# Antibody substitutions against a DUF3293 domain-containing protein from Burkholderiales

Target sequence: MRIDVRNPALAELYKAFGAETCVFITACNPNGVLLSDGENLKLQEQLLRELGVRSLDYLPGEGKHPTGNWPGEPSFLVFGLSLEAAKTLGRRFHQNAVVWCGSDAIPQLLILR

Starting Fv, with heavy (HC) and light (LC) chains each numbered sequentially: VH: EVKLHQSGAELVNPGASVKISCKAPGYTYDYGFTEWVKQRPGHGLEWIGEINDDYGYANYNEKFKDKATFTADTSSNTAYMQLSSLTSDDSAVYYCAKLGFQYWGQGTTVTVSS VL: DIELTQSPSSMYASLGERVTITCKASQDLDNYLNWFQQKPGKSPKTLIYHANKLADGVPSRFSGSGSGQDYSLIISSLEFEDMGIYYCLQDVALPFTFGGGTKLELK

Modelled complex:
Amino acid sequence: MRIDVRNPALAELYKAFGAETCVFITACNPNGVLLSDGENLKLQEQLLRELGVRSLDYLPGEGKHPTGNWPGEPSFLVFGLSLEAAKTLGRRFHQNAVVWCGSDAIPQLLILR
Amino acid sequence: EVKLHQSGAELVNPGASVKISCKAPGYTYDYGFTEWVKQRPGHGLEWIGEINDDYGYANYNEKFKDKATFTADTSSNTAYMQLSSLTSDDSAVYYCAKLGFQYWGQGTTVTVSS
Amino acid sequence: DIELTQSPSSMYASLGERVTITCKASQDLDNYLNWFQQKPGKSPKTLIYHANKLADGVPSRFSGSGSGQDYSLIISSLEFEDMGIYYCLQDVALPFTFGGGTKLELK
């Protein structure tokens, strides 16, 4: 998924999940500080529980830079969150940014700090 | 049935500090965030903020940022809220909650005397 | 901050009556609206989450409706144990905020 580029695969996923929005989000490495895999797994479990409370659909994924110069972070592609709810979820887990996509299937990097 | 257990009532002098505890069972309910809520007669309910119990990072309501400080002890499944520089406006019942406000503590009454 | 305005602030109702309590938001909540009941001397209890989903163990006479900025809690047939204060809470934006409450008393 590339920022500011229409992603037709997302449009197909919207149909599959009956959604018009998605957010690519992680709980790993709050404030951009690298944690161990065990610590990040626990944070990811907490994020999943927040999604489950709202009965949200998601797909597992991994966040990577286009150049590949940063280790991947386990992440989730979450469907059905509003823009405001997606920002709040990222802020609660002290994430610097999330990737949000509306119905136009054009991903946007949302800076949360 | 799961319940959060808060520390007992406090009677304190103005300008003092108080620390309220909130203990959760150590199995299905130690997930992430402990929420803190203030209730005064005539002022309803106010969200003070939350803390991630495992890593200690917090999100404060700006209104309470200089009043409340959250900590947590994962080994005892206990979250804490410290209230500082107490005034009569801080006299209230304080609640903790977990799992998106699904489980609540019984409340801790703080009374600030003169 | 998102303001939640509850109406009425208090009311009397008879056993068996249908009761409706409203919560109006200053902006769209996208169904991130929860309802709580608080009986005298007790902590709040979750009734409804995500606008219209009934919490576990809550009687089916309680329901939630609405969308956008306008939400309602409905008690289809009032029972004696339903007296207390009802609050709405939005969890779409930080800081989370509560409505002012609605006191429900038996006529």
């Amino acid at each position: 998924m590339r920022i500011d580029v229409r992603n037709p695969a997302l449009a197909e996923l919207y149909k599959a999940f009956g959604a018009e929005t998605c957010v690519f989000i992680t709980a790993c490495n709050p404030n951009g500080v690298l944690l161990s895999d065990g610590e990040n797994l626990k944070l990811q479990e907490q994020l999943l529980r927040e999604l489950g409370v709202r009965s949200l659909d998601y797909l597992p994924g991994e966040g990577k830079h286009p150049t590949g110069n940063w280790p991947g972070e386990p992440s989730f592609l979450v469907f059905g969150l509003s823009l405001e709810a997606a920002k709040t979820l990222g802020r609660r887990f002290h994430q610097n940014a999330v990737v949000w996509c509306g119905s136009d299937a054009i991903p946007q990097l949302l800076i949360l700090r | 049935e799961v319940k959060l257990h808060q520390s007992g009532a406090e009677l304190v002098n103005p300008g003092a500090s108080v620390k309220i505890s909130c203990k959760a069972p150590g199995y299905t309910y130690d997930y992430g965030f402990t929420e803190w809520v203030k209730q005064r007669p005539g002022h309803g309910l106010e969200w003070i903020g939350e803390i991630n119990d495992d890593y200690g990072y917090a999100n404060y309501n700006e209104k309470f940022k200089d009043k409340a400080t959250f900590t947590a002890d994962t080994s005892s499944n206990t979250a804490y809220m410290q209230l500082s520089s107490l005034t009569s406006d801080d006299s209230a019942v304080y609640y903790c909650a977990k799992l998106g406000f699904q489980y609540w503590g019984q409340g801790t009454t703080v009374t600030v005397s003169s | 901050d998102i303001e939640l305005t509850q109406s009425p602030s208090s009311m009397y109702a008879s056993l068996g009556e249908r009761v409706t309590i409203t919560c109006k938001a200053s902006q769209d909540l996208d169904n991130y609206l929860n309802w709580f009941q608080q009986k005298p001397g007790k902590s709040p209890k979750t009734l409804i989450y995500h606008a219209n989903k009934l919490a576990d163990g809550v009687p089916s006479r309680f329901s939630g409706s609405g969308s956008g900025q306008d939400y309602s809690l409905i008690i289809s047939s009032l029972e004696f144990e339903d007296m207390g204060i009802y609050y709405c809470l939005q969890d779409v934006a930080l800081p989370f905020t509560f409505g002012g409450g609605t006191k429900l008393e038996l006529k």

All structures and binding outcomes here were computed, and none was measured.

## Round 1: HC Y31D

HC Y31D, in CDR-H1, ranked level with the starting design, which remained the running best. Tyrosine had rested against target Arg49, whereas aspartate formed a salt bridge with target Lys42, apparently an even trade.

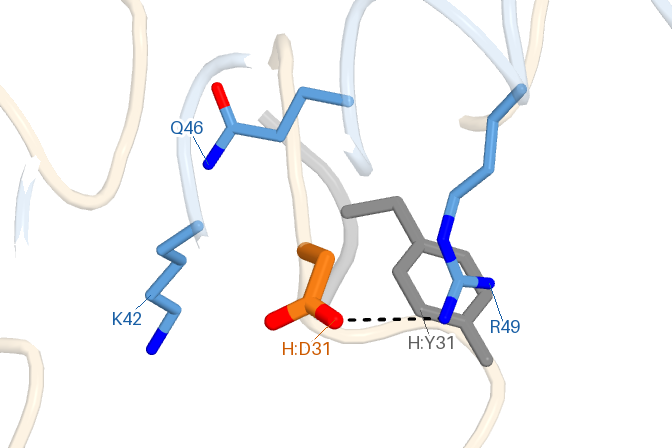
HC Y31D with target Lys42, Gln46 and Arg49; close-ups show old side chains in gray, new ones in orange and target residues in blue. Throughout, dashed lines are the polar contacts of just the one model drawn; some don't hold up in repeat predictions, and the text doesn't count them.

## Round 2: HC F33L/D54S

HC F33L/D54S, in CDR-H1 and CDR-H2, left the ranking essentially unchanged and was not kept. Leucine only grazed the target where phenylalanine had lain against its Arg92 and Phe93. Serine preserved the hydrogen bond to target Gln46 but gave up the salt bridge to Lys42. The contacts did not explain why these losses cost so little.

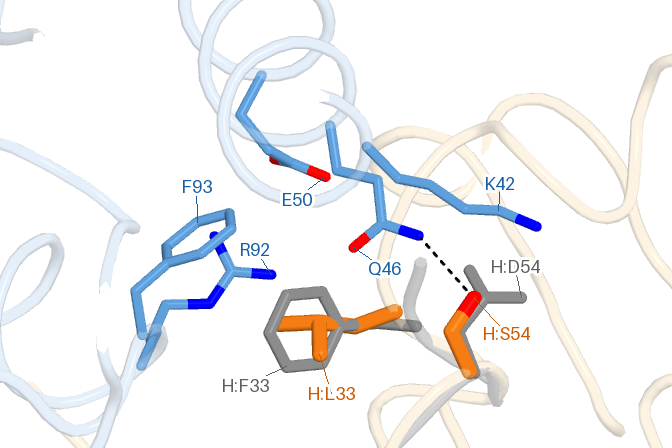
HC F33L/D54S with target Lys42, Gln46, Glu50, Arg92 and Phe93.

## Round 3: HC Y55A

HC Y55A, in CDR-H2, was predicted to bind more tightly and became the running best. Tyrosine had touched target Glu39 and Leu43 and hydrogen-bonded to the Glu39 backbone; alanine kept only the Leu43 contact. HC Asp54 lost its bridge to target Lys42, while HC Tyr57 gained a hydrogen bond to the target's Arg92 backbone. Removing the ring may have let the loop settle more favorably.

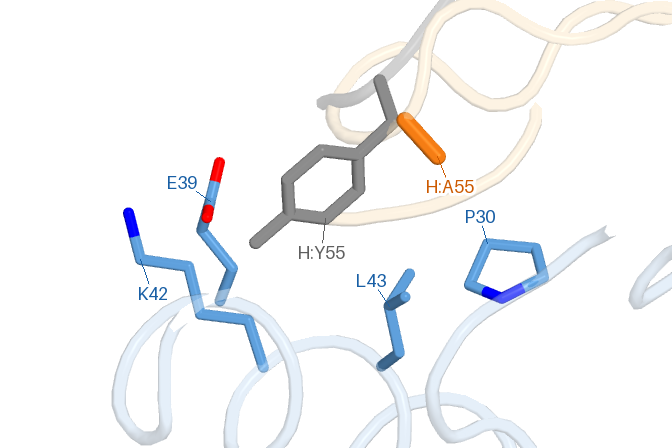
HC Y55A with target Pro30, Glu39, Lys42 and Leu43.

## Round 4: HC N59E and LC D91Y/F96L

HC N59E in CDR-H2, with LC D91Y/F96L in CDR-L3, ranked far lower and was dropped. Glutamate exchanged a hydrogen bond to the target's Arg92 backbone for a salt bridge with Arg91. LC Tyr91 touched target Arg54 without aspartate's charge pairing, and LC Leu96 lost the ring's contact with target Arg92. Poorer engagement of Arg54 and Arg92 plausibly outweighed the new bridge.

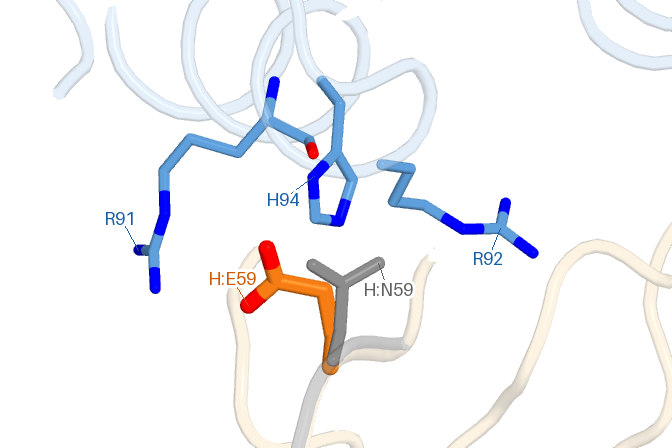
HC N59E with target Arg91, Arg92 and His94.

## Round 5: HC Y29D/G32Q/Y57F

HC Y29D/G32Q/Y57F, spanning CDR-H1 and CDR-H2, performed like the running best in silico and was set aside. Neither residue at HC 29 engaged the target steadily. Glutamine added hydrogen bonds to the target's Gln46 backbone and Glu50. Phenylalanine stayed against target Pro30, Phe93 and His94 but lost tyrosine's interactions with Arg92, so gains and losses may have cancelled.

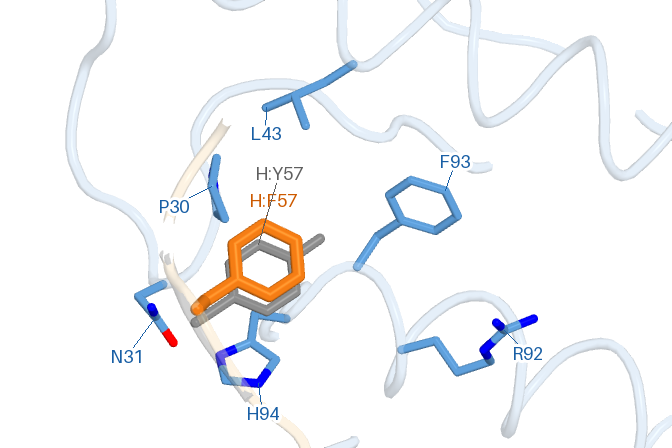
HC Y57F with target Pro30, Asn31, Leu43, Arg92, Phe93 and His94.

## Round 6: HC G32D

HC G32D, in CDR-H1, was predicted to bind more weakly and was discarded. Glycine had scarcely reached target Gln46, and aspartate gained a salt bridge with Arg49. However, HC Ala55, LC Tyr49 and LC His50 lost their contacts with target Leu43, Val53 and Arg54, respectively, suggesting that the new pairing shifted the wider fit.

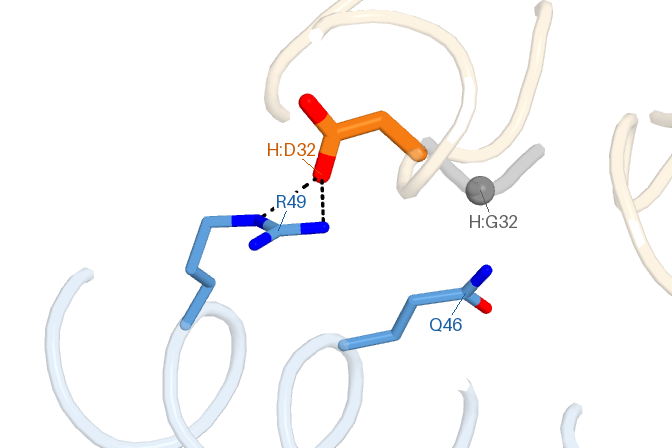
HC G32D with target Gln46 and Arg49.

## Round 7: HC L99F/G100N and LC F96Y

HC L99F/G100N in CDR-H3, with LC F96Y in CDR-L3, outperformed the running best in silico and replaced it. Phenylalanine lost leucine's contact with target Arg49. Asparagine, where glycine had made no steady contact, hydrogen-bonded to target Glu50 and touched Val53. Tyrosine brought a hydroxyl suited to target Arg92 and hydrogen-bonded to it. LC His50 also gained a hydrogen bond to target Arg54, and HC Asp54 recovered its bridge to target Lys42. The added polar contacts probably helped, though no substitution was isolated.

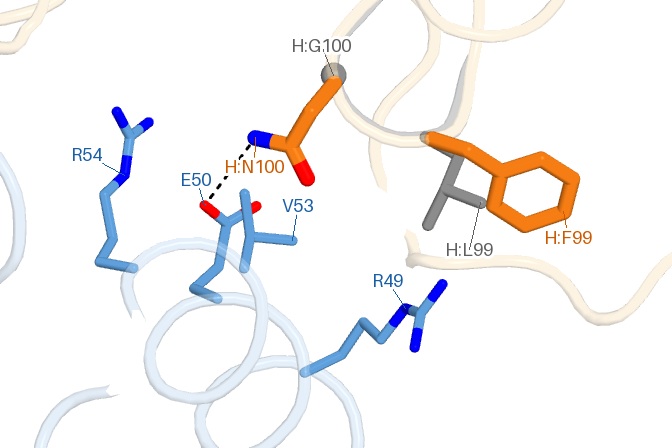
HC L99F/G100N with target Arg49, Glu50, Val53 and Arg54.

## Round 8: HC Y57F and LC Y49M/H50L

HC Y57F with LC Y49M/H50L, at the start of CDR-L2 and the framework before it, ranked about the same and was not retained. Phenylalanine again let go of target Arg92, methionine lost tyrosine's contact with target Val53, and leucine touched target Arg54 without histidine's hydrogen bond. LC Asp91 also lost its salt bridge. A new backbone hydrogen bond from HC Asp30 to target Arg49 hardly accounted for this tolerance.

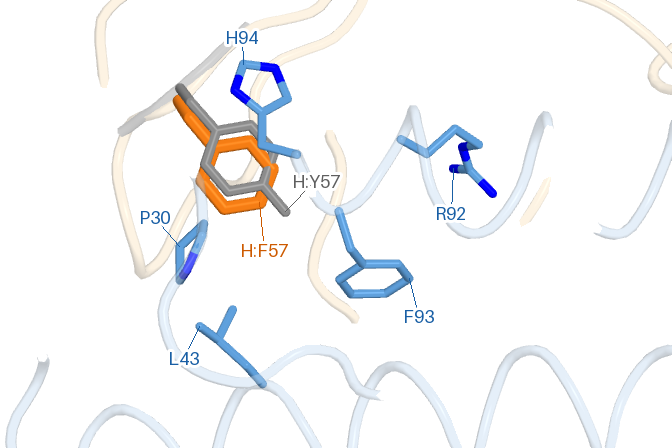
HC Y57F with target Pro30, Leu43, Arg92, Phe93 and His94.

## Round 9: HC Y57Q and LC Y32K

HC Y57Q with LC Y32K, in CDR-L1, was far inferior by the score and was rejected. Glutamine hydrogen-bonded to the target's Phe93 backbone but left Pro30 and Arg92. Lysine only brushed the target where tyrosine had covered its Arg54 and Ala85. Lost nonpolar contact, or a positive charge near that arginine, could have been responsible.

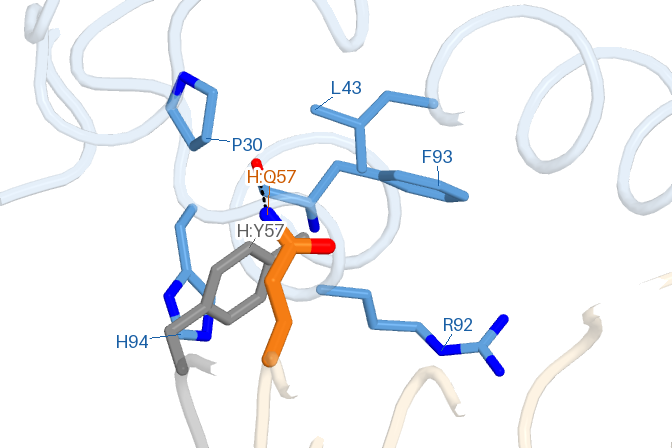
HC Y57Q with target Pro30, Leu43, Arg92, Phe93 and His94.

## Round 10: HC F33E and LC A93L/L94S

HC F33E with LC A93L/L94S, in CDR-L3, underperformed heavily in silico and was dropped. Glutamate formed a salt bridge with target Arg92 but abandoned Phe93. LC Leu93 touched target Glu84, as alanine had, while serine lost most of leucine's contact with target Thr88 and Arg92. Since HC Glu35 and HC Glu50 already paired with Arg92 in the starting design, another acid may have been worth less than the nonpolar cover removed.

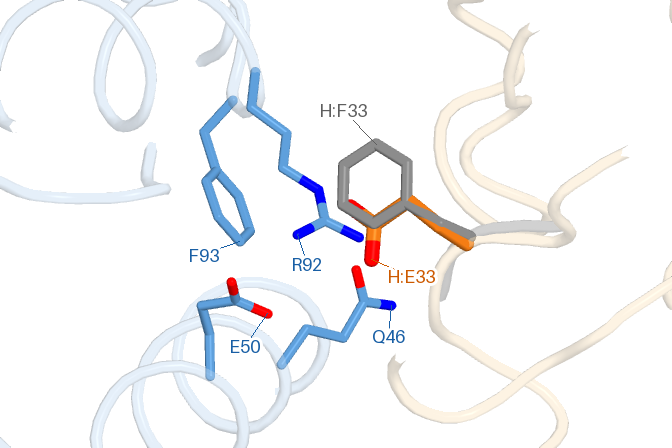
HC F33E with target Gln46, Glu50, Arg92 and Phe93.

## Round 11: LC Y96W

LC Y96W, in CDR-L3, ranked lower, so tyrosine stayed. Tryptophan leaned against target Thr88 and Arg92 but lacked the hydrogen bond to Arg92, and interactions with target Lys42, Val53 and Arg54 were lost or rearranged. This single substitution suggested that the site preferred tyrosine's hydroxyl and size to a larger ring.

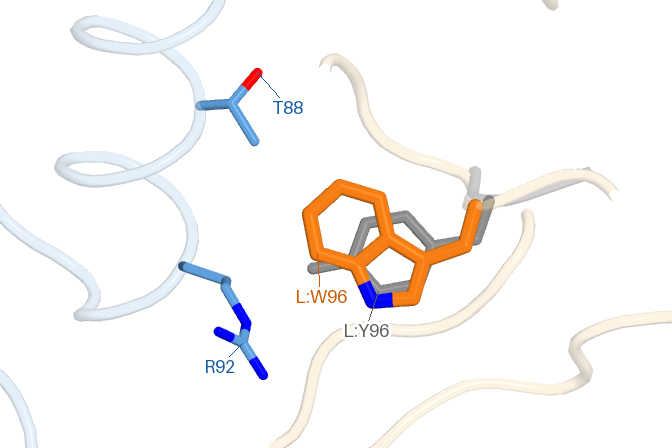
LC Y96W with target Thr88 and Arg92.

## Round 12: HC Y57M and LC V92I

HC Y57M with LC V92I, in CDR-L3, was superior by the score and became the running best. Methionine kept contact with target Pro30, Phe93 and His94 while releasing Arg92. Isoleucine, like valine, touched target Glu84 and Ala85, and its backbone hydrogen-bonded to Thr88. A closer nonpolar fit was possible, but the contacts did not explain the gain: HC Asp54 lost its salt bridge, and HC Asp30 approached the like-charged target Glu45.

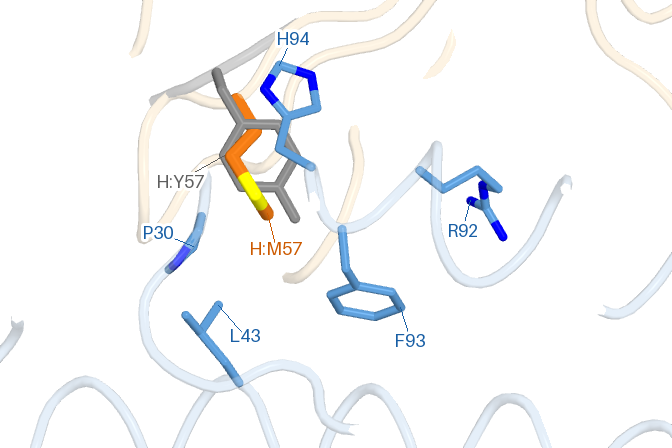
HC Y57M with target Pro30, Leu43, Arg92, Phe93 and His94.

## Round 13: HC N52W/A58K and LC Y32F

HC N52W/A58K in CDR-H2, with LC Y32F, was predicted to bind far more weakly and was discarded. Tryptophan touched target Gln46 without asparagine's hydrogen bond. Lysine preserved the backbone hydrogen bond to target His94, and phenylalanine kept tyrosine's contacts while adding target Leu81. HC Asp54 also lost its bond to target Gln46, and HC Asp30 its bridge to target Arg49, pointing tentatively to disruption along that helix.

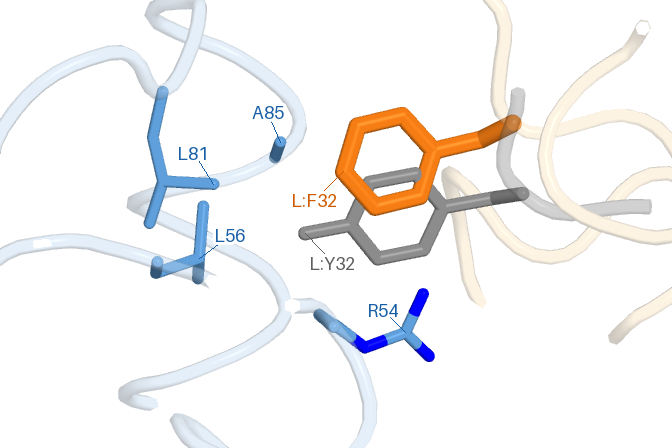
LC Y32F with target Arg54, Leu56, Leu81 and Ala85.

## Round 14: HC A55L/M57E and LC I92Q

HC A55L/M57E with LC I92Q ranked much lower and was not kept. Leucine added contact with target Pro30, and glutamine added a hydrogen bond to target Ser82. Glutamate bonded to target Asn31 but left methionine's partners Pro30 and Phe93, while HC Asn59 lost its bond to the target's Arg92 backbone. A charge beside this nonpolar patch was a plausible, unisolated cause.

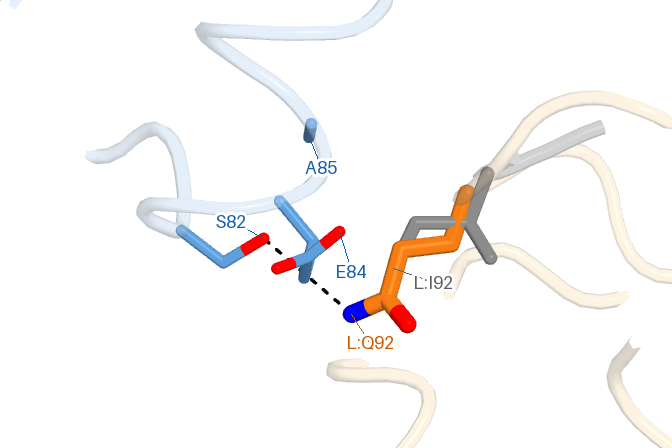
LC I92Q with target Ser82, Glu84 and Ala85.

## Round 15: HC Y29F/D54A and LC Y32L

HC Y29F/D54A with LC Y32L was markedly inferior by the score and was rejected. Phenylalanine lost the contact HC Tyr29 had by then made with target Lys42. Alanine could not hydrogen-bond to target Gln46 as aspartate and serine had, and leucine hardly reached target Arg54 and Ala85. Any of these losses may have contributed.

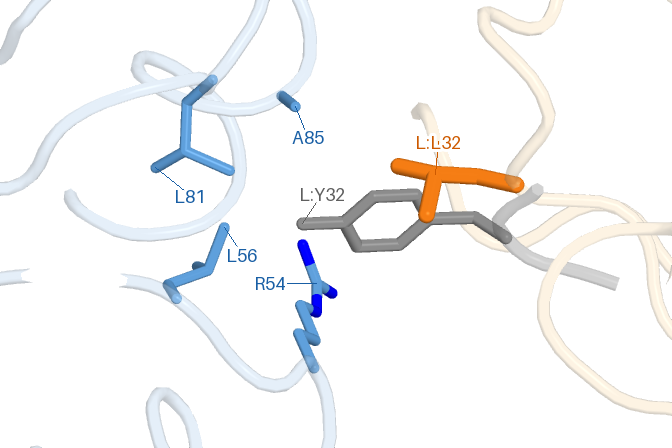
LC Y32L with target Arg54, Leu56, Leu81 and Ala85.

## Round 16: HC N52V and LC I92V/L94E

HC N52V with LC I92V/L94E underperformed by a wide margin in silico and was dropped. HC Val52 lost the hydrogen bond to target Gln46, while LC Val92 kept isoleucine's contacts. Glutamate formed a salt bridge with target Arg92 but gave up leucine's contact with Thr88. As in round 10, extra charge there apparently failed to offset losses.

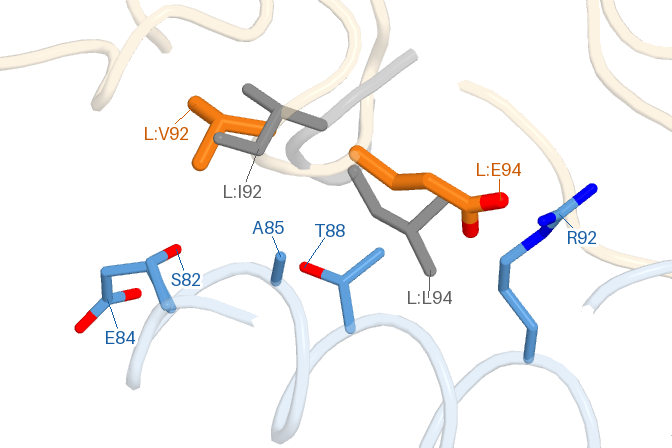
LC I92V/L94E with target Ser82, Glu84, Ala85, Thr88 and Arg92.

## The overall best design

The round 12 design, carrying HC Y55A/Y57M/L99F/G100N and LC V92I/F96Y, ranked far higher than the start, and its interface was predicted with confidence.

Final sequences: VH: EVKLHQSGAELVNPGASVKISCKAPGYTYDYGFTEWVKQRPGHGLEWIGEINDDAGMANYNEKFKDKATFTADTSSNTAYMQLSSLTSDDSAVYYCAKFNFQYWGQGTTVTVSS VL: DIELTQSPSSMYASLGERVTITCKASQDLDNYLNWFQQKPGKSPKTLIYHANKLADGVPSRFSGSGSGQDYSLIISSLEFEDMGIYYCLQDIALPYTFGGGTKLELK

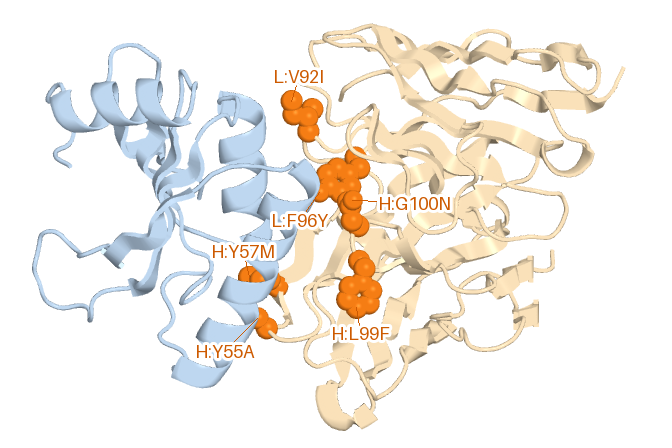
The final complex, with the target in pale blue, the binder in pale orange and side chains that differ from the start as orange spheres.

## What this target wants from a binder

The predictions favored surrounding target Arg92 with acids at HC 35 and 50, nonpolar side chains at HC 33 and LC 94, and a hydrogen-bonding tyrosine at LC 96. They also favored a small alanine at HC 55 beside target Leu43, and methionine or an aromatic ring at HC 57 against target Pro30, Phe93 and His94.

Higher-ranking designs kept polar partners for target Gln46 at HC 52 and 54, and for the target's Arg92 backbone and His94 at HC 59. They held target Arg54 with LC Tyr32 and LC Asp91, and met target Glu84 and Ala85 with a branched nonpolar residue at LC 92. Most of these preferences were inferred from grouped substitutions.

The predictions disfavored aspartate at HC 32 and tryptophan at LC 96. Less directly, they argued against glutamine or glutamate at HC 57, polar replacements for LC Leu94, and replacing HC Asn52 or LC Tyr32. No substitution that formed a salt bridge of its own raised the ranking, so the predictions favored preserving fit and hydrogen bonds over adding acids.